Engineer: The site on this iron chaperone, from an unclassified Macrococcus, features a tryptophan in a loop, and a nanobody sits against it.

The target is: MHKFDPFFDKLEDVNQLGKVQDLFEWVENTFPQLEREFKWNTPMYSDHGTFILGVSTAKAHISIAPENKTMERFKDKIEAAGYTQTAGLFKVKWKQEFDYNLLKEMIEYNIEDKKDVETFWRK

The starting nanobody, numbered sequentially, is: QVQLVESGGGLVQPGGRLRLSCAASGFTSEPDITQWYRQSPGTERELVAAIAVGDWFIDYGDSVKGRFTISRDNAKTTVYLEMNSLKPEDTATYYCSAEQGDDEYWGRGTQVTVSS

What touches that tryptophan?

Analyst: The target's Trp40 meets all three CDRs. Its Trp121 lies against CDR1 and CDR3, while the binder's Trp56 covers a largely hydrophobic patch including Met44, Phe51 and Leu89. All structures and binding changes here are computed predictions, not observations.

Engineer: What does D102W do in CDR3?

Analyst: It is predicted to be severely damaging. Asp102 rests against the target's Thr119 and forms a salt bridge with Lys123. The mutant has no reliable pose, so poor accommodation of the bulky ring is only a guess.

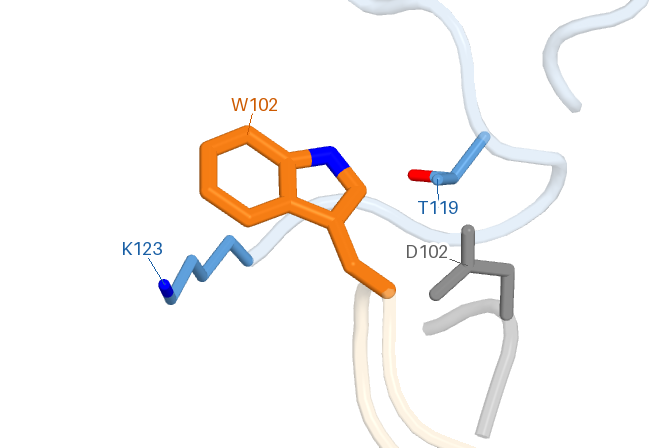
D102W near the target's Thr119 and Lys123, with the old side chain gray, the new one orange and target residues blue. Here and below, any dashes link polar atoms that lie close in one sampled model; the discussion ignores those that don't recur across predictions.

Engineer: And D32Q/F57Y/G101S, a swap in each CDR?

Analyst: Heavy damage is predicted. Originally, Asp32 touches the target's Trp121, Phe57 covers Trp40, Thr42 and Met44, and Gly101 grazes Trp121 through Lys123. No dependable pose emerges, and the blame cannot be divided.

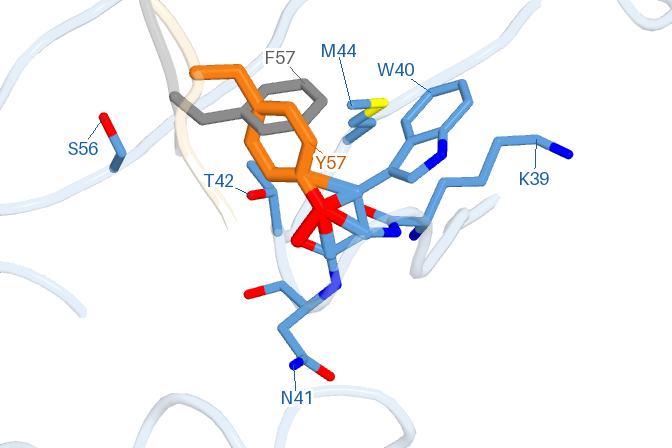
F57Y among the target's Trp40, Thr42 and Met44.

Engineer: What about F57T alone?

Analyst: That is predicted to be damaging. Threonine gives up the ring's packing and merely brushes the target's Ser56. The binder gains contacts through Leu47 and Gly54, but loses Trp56's backbone hydrogen bond and Asp102's salt bridge. The gains apparently fall short.

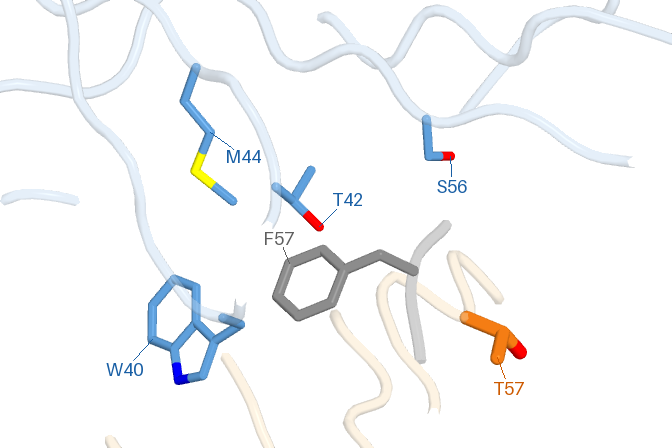
F57T near the target's Trp40, Thr42, Met44 and Ser56.

Engineer: How does I33V fare in CDR1?

Analyst: It is predicted to be advantageous and becomes the baseline. Valine touches both target tryptophans, as isoleucine does, and Asp102's salt bridge disappears. The contacts do not explain the gain, though a smaller hydrophobic group may fit more comfortably.

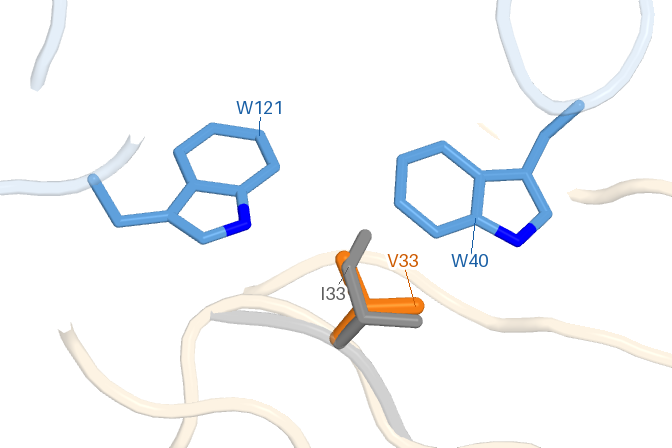
I33V beside the target's Trp40 and Trp121.

Engineer: And V33F at the same position?

Analyst: The prediction is strongly damaging. Valine's seat against the target's Trp40 and Trp121 gives way to an uncertain pose, perhaps because the ring crowds them.

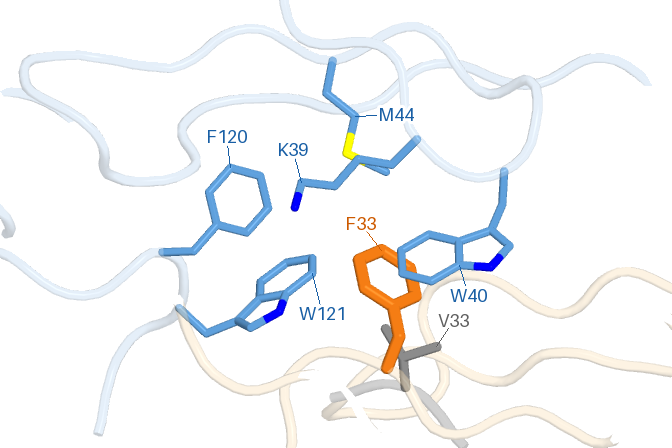
V33F with the target's Trp40, Met44 and Trp121.

Engineer: What happens with D32V/Q35F/D59W?

Analyst: Together they are predicted to be very damaging. All three keep their packing partners, but the hydrogen bonds from Gln35 to the target's Trp40 and from Asp59 to Asn41 vanish. The binder's Ala50 also leaves Trp40. The added rings may be too bulky, though no swap is isolated.

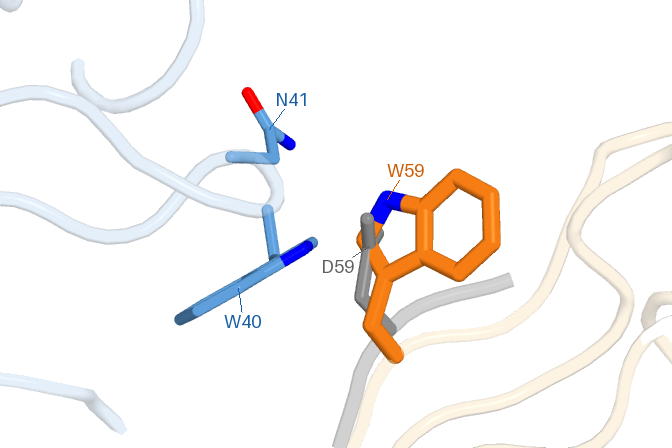
D59W beside the target's Trp40 and Asn41.

Engineer: What about D32A?

Analyst: This swap is predicted to be advantageous, so it joins I33V in the baseline. Alanine still touches the target's Trp121, without placing a charge beside the ring. In CDR3, Gly101 gains a backbone hydrogen bond with Trp121, and Asp102 bonds to Phe120's backbone. Trimming the side chain may let that loop settle.

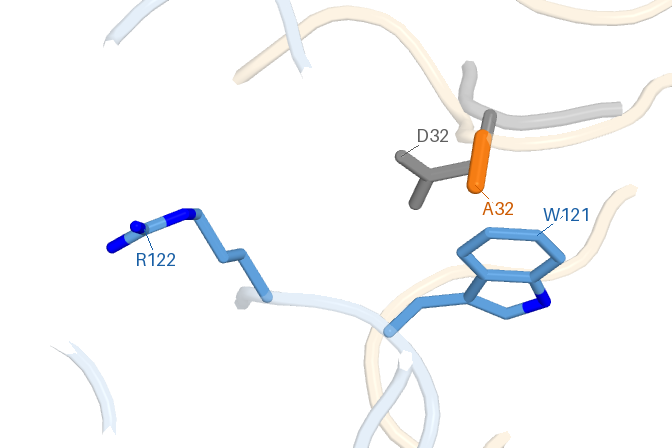
D32A near the target's Trp121 and Arg122.

Engineer: And Q35L/F57V/D59S?

Analyst: The combination is predicted to be advantageous, and all three carry forward. Leu35 keeps the packing against the target's Trp40 but drops the hydrogen bond, while framework Tyr37 supplies one and Leu47 moves against the ring. Ser59 bonds to Trp40's backbone instead of Asn41. Val57 surrenders the aromatic packing, as threonine does, so that loss is evidently affordable in this setting. Credit belongs to the set.

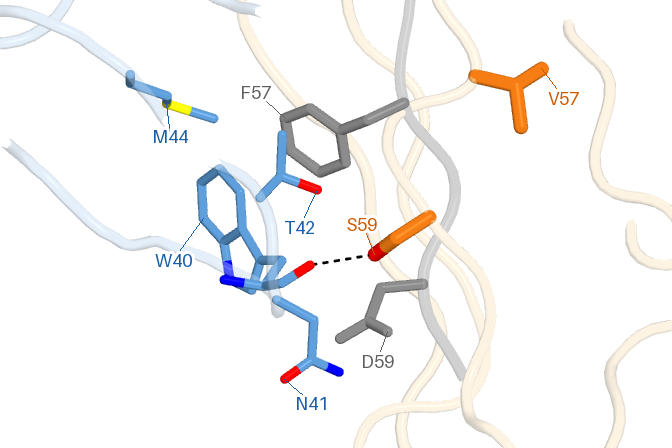
D59S and F57V near the target's Trp40, Asn41, Thr42 and Met44.

Engineer: What does V53I do in CDR2?

Analyst: It is predicted to be tolerated, with essentially no change, so valine stays. Either side chain only skims the target's Asn68 and Gly88.

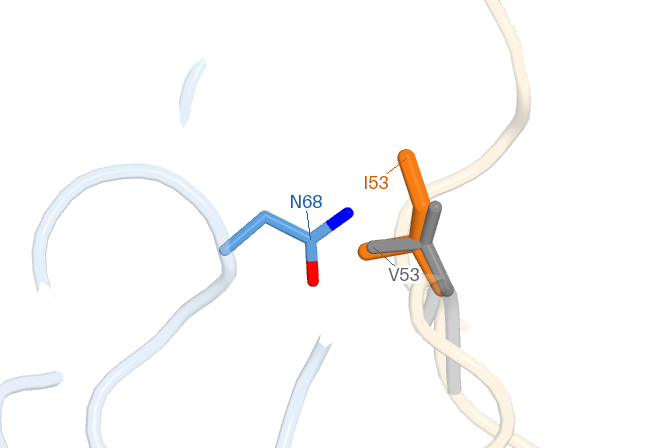
V53I near the target's Asn68.

Engineer: And V33W?

Analyst: Severe damage is predicted. Tryptophan retains valine's partners and reaches the target's Met44, but the binder's Tyr37 and Ile58 lose their contacts with Trp40, and its Gly54 loses a bond to Gly88. As with phenylalanine, the space seems too tight for a ring.

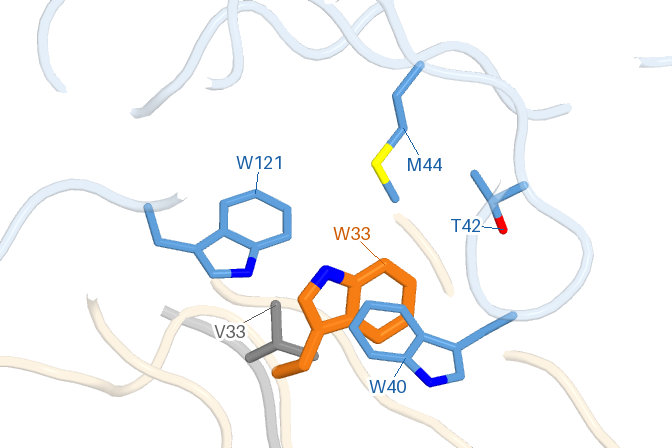
V33W among the target's Trp40, Thr42, Met44 and Trp121.

Engineer: How about D102R?

Analyst: This charge reversal is predicted to be damaging. Arginine still rests on the target's Thr119, but the bond to Phe120's backbone goes, along with Gly101's bond to Trp121. A short hydrogen-bond acceptor probably suits this spot better.

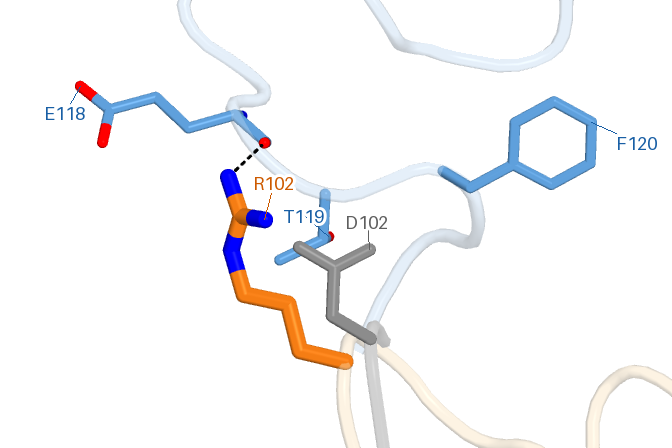
D102R near the target's Glu118, Thr119 and Phe120.

Engineer: What comes of S59Q/E99L/D102Q?

Analyst: The mutant is predicted to be damaging. Gln102 preserves aspartate's contacts, but Gln59 and Leu99 offer only packing where Ser59 and Glu99 bond to the target's Trp40 backbone and Trp121, respectively. Those lost bonds are plausible causes, despite some extra packing elsewhere.

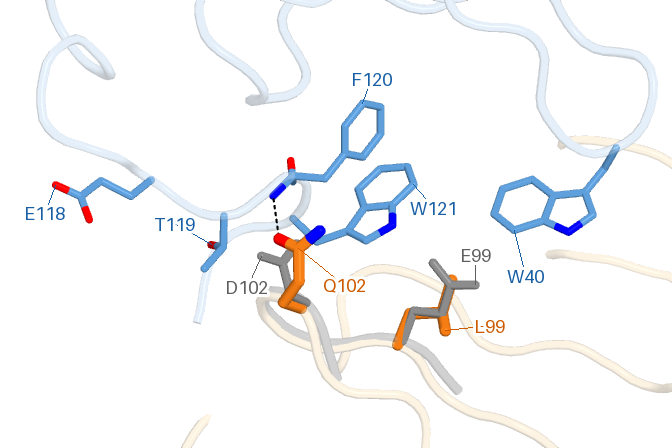
D102Q and E99L near the target's Trp40, Thr119, Phe120 and Trp121.

Engineer: And A32P/L35Q/V53R?

Analyst: These too are predicted to be damaging. Pro32 stays against the target's Trp121, Gln35 regains its bond to Trp40, and Arg53 adds a salt bridge with Glu67 and a bond to Arg122's backbone. However, the binder's Tyr37 and Glu99 lose their bonds to the tryptophans, and Trp56 leaves Thr42. Gains at the edge seem not to repay losses at the centre.

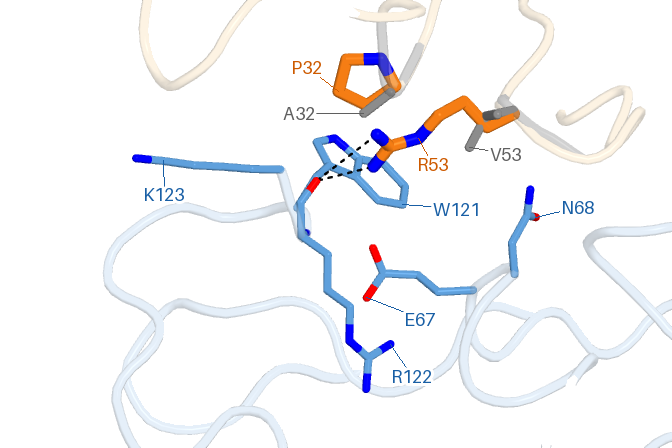
V53R and A32P near the target's Glu67, Trp121 and Arg122.

Engineer: What about S59D/E99I/G101D?

Analyst: The predicted effect is highly damaging. Asp59 trades the target's Trp40 backbone for Asn41, Ile99 cannot bond to Trp121, and Asp101 touches Lys123 while forfeiting glycine's backbone bonds to Trp121 and Arg122. The binder's Tyr37 also loses its bond. Any of these could contribute.

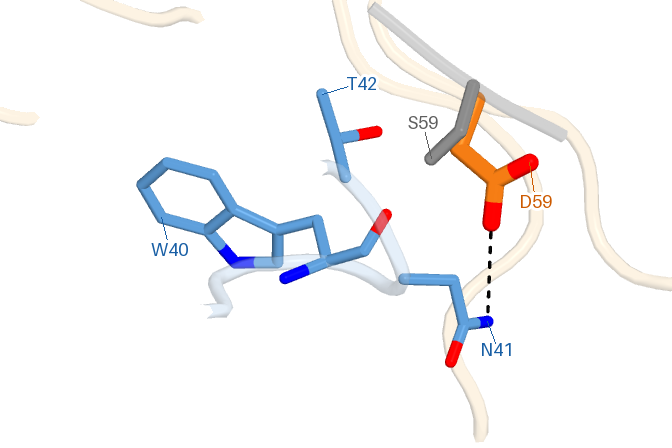
S59D beside the target's Trp40, Asn41 and Thr42.

Engineer: And D55H in CDR2?

Analyst: It is predicted to be tolerated, making no real difference, and is not adopted. Aspartate lightly touches the target's Thr86 and Leu89, and histidine only Leu89, so little seems at stake.

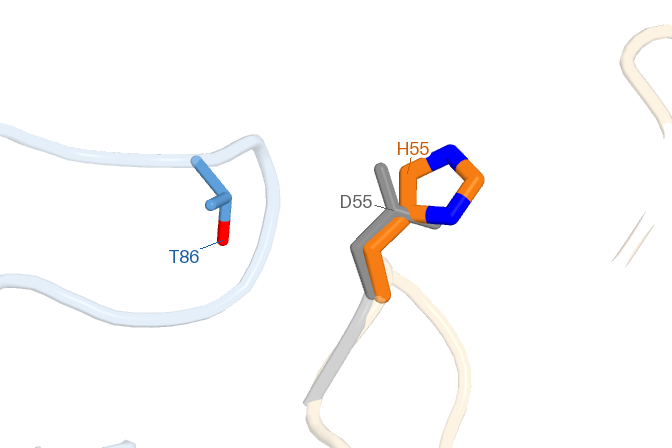
D55H near the target's Thr86.

Engineer: How does G101K fare?

Analyst: Lysine is predicted to be damaging. It touches the target's Lys123 and pairs with that backbone, replacing glycine's pairing with Trp121 and Arg122. The binder's Trp56 also leaves Thr42. A side chain here may push CDR3 out of register.

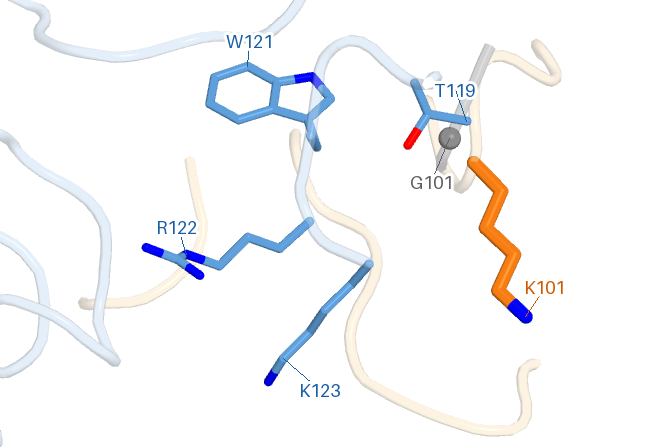
G101K near the target's Trp121, Arg122 and Lys123.

Engineer: And G54P?

Analyst: Proline is predicted to be tolerated, about level with the baseline, which stays. Glycine's backbone bonds to the target's Thr86 and Gly88 give way to packing against Asn68, Ala87 and Gly88. The binder's Asp55 picks up hydrogen bonds to that loop, apparently compensating.

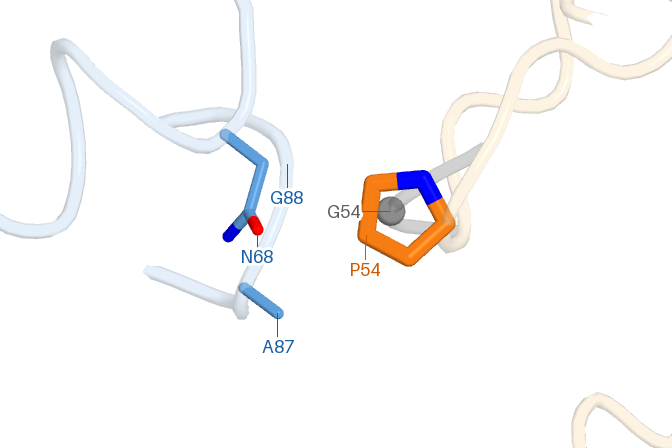
G54P beside the target's Asn68, Ala87 and Gly88.

Engineer: What about V53L/G54N/D55E?

Analyst: That is predicted to be badly damaging. Leu53 loses even valine's faint contact, and Glu55 remains peripheral. Asn54 adds packing and keeps the backbone bond to the target's Gly88, but not to Thr86. Unlike the proline mutant, this one shows no replacement bonds, though the contacts hardly explain so large a drop.

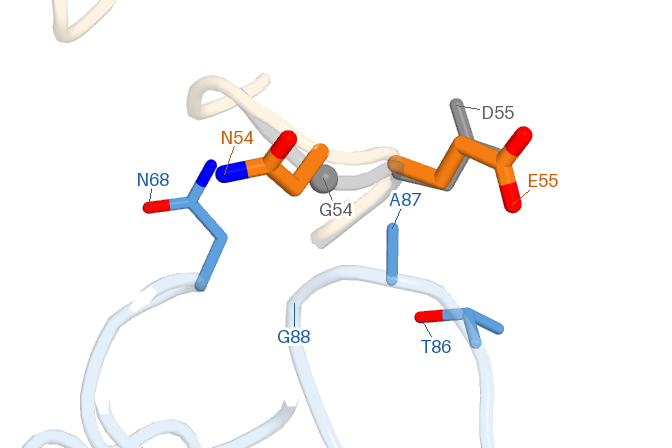
G54N and D55E near the target's Asn68, Thr86, Ala87 and Gly88.

Engineer: Which design comes out best overall?

Analyst: The one carrying D32A/I33V/Q35L/F57V/D59S, which has a confidently modelled interface and is predicted to bind far better than the start.

Its sequence is: QVQLVESGGGLVQPGGRLRLSCAASGFTSEPAVTLWYRQSPGTERELVAAIAVGDWVISYGDSVKGRFTISRDNAKTTVYLEMNSLKPEDTATYYCSAEQGDDEYWGRGTQVTVSS

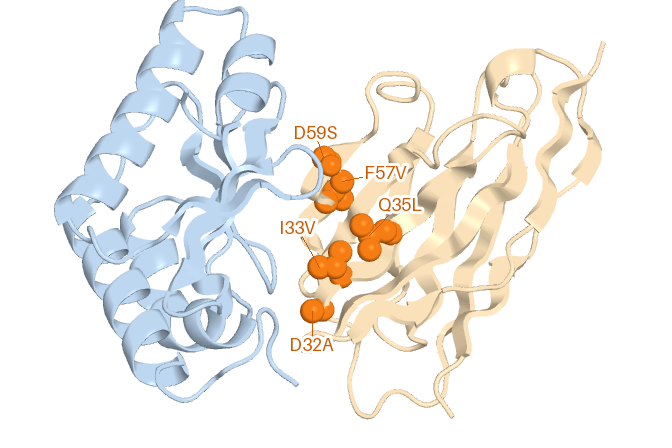
The final complex, with the target pale blue, the binder pale orange and side chains that differ from the start as orange spheres.

Engineer: So what does this target want from a binder?

Analyst: The predictions favor a close fit around its two tryptophans. Small nonpolar side chains at binder positions 32 and 33 have the most direct support. In the best design, Leu35, Leu47 and Ile58 enclose the target's Trp40, while Tyr37 and Ser59 hydrogen-bond to it. The binder's Trp56 covers the hydrophobic patch, though no mutant tests it.

Along the target's C-terminal loop, the predictions favor hydrogen-bonding partners: the binder's Glu99 for Trp121, Gly101 for backbone pairing, and an acceptor such as Asp102 for Phe120's backbone. Binder positions 53 to 55 accept some single swaps without gain. They disfavor aromatic rings at 33, tryptophan or arginine at 102, lysine at 101, and new contacts that cost the hydrogen bonds around the target's Trp40 and Trp121.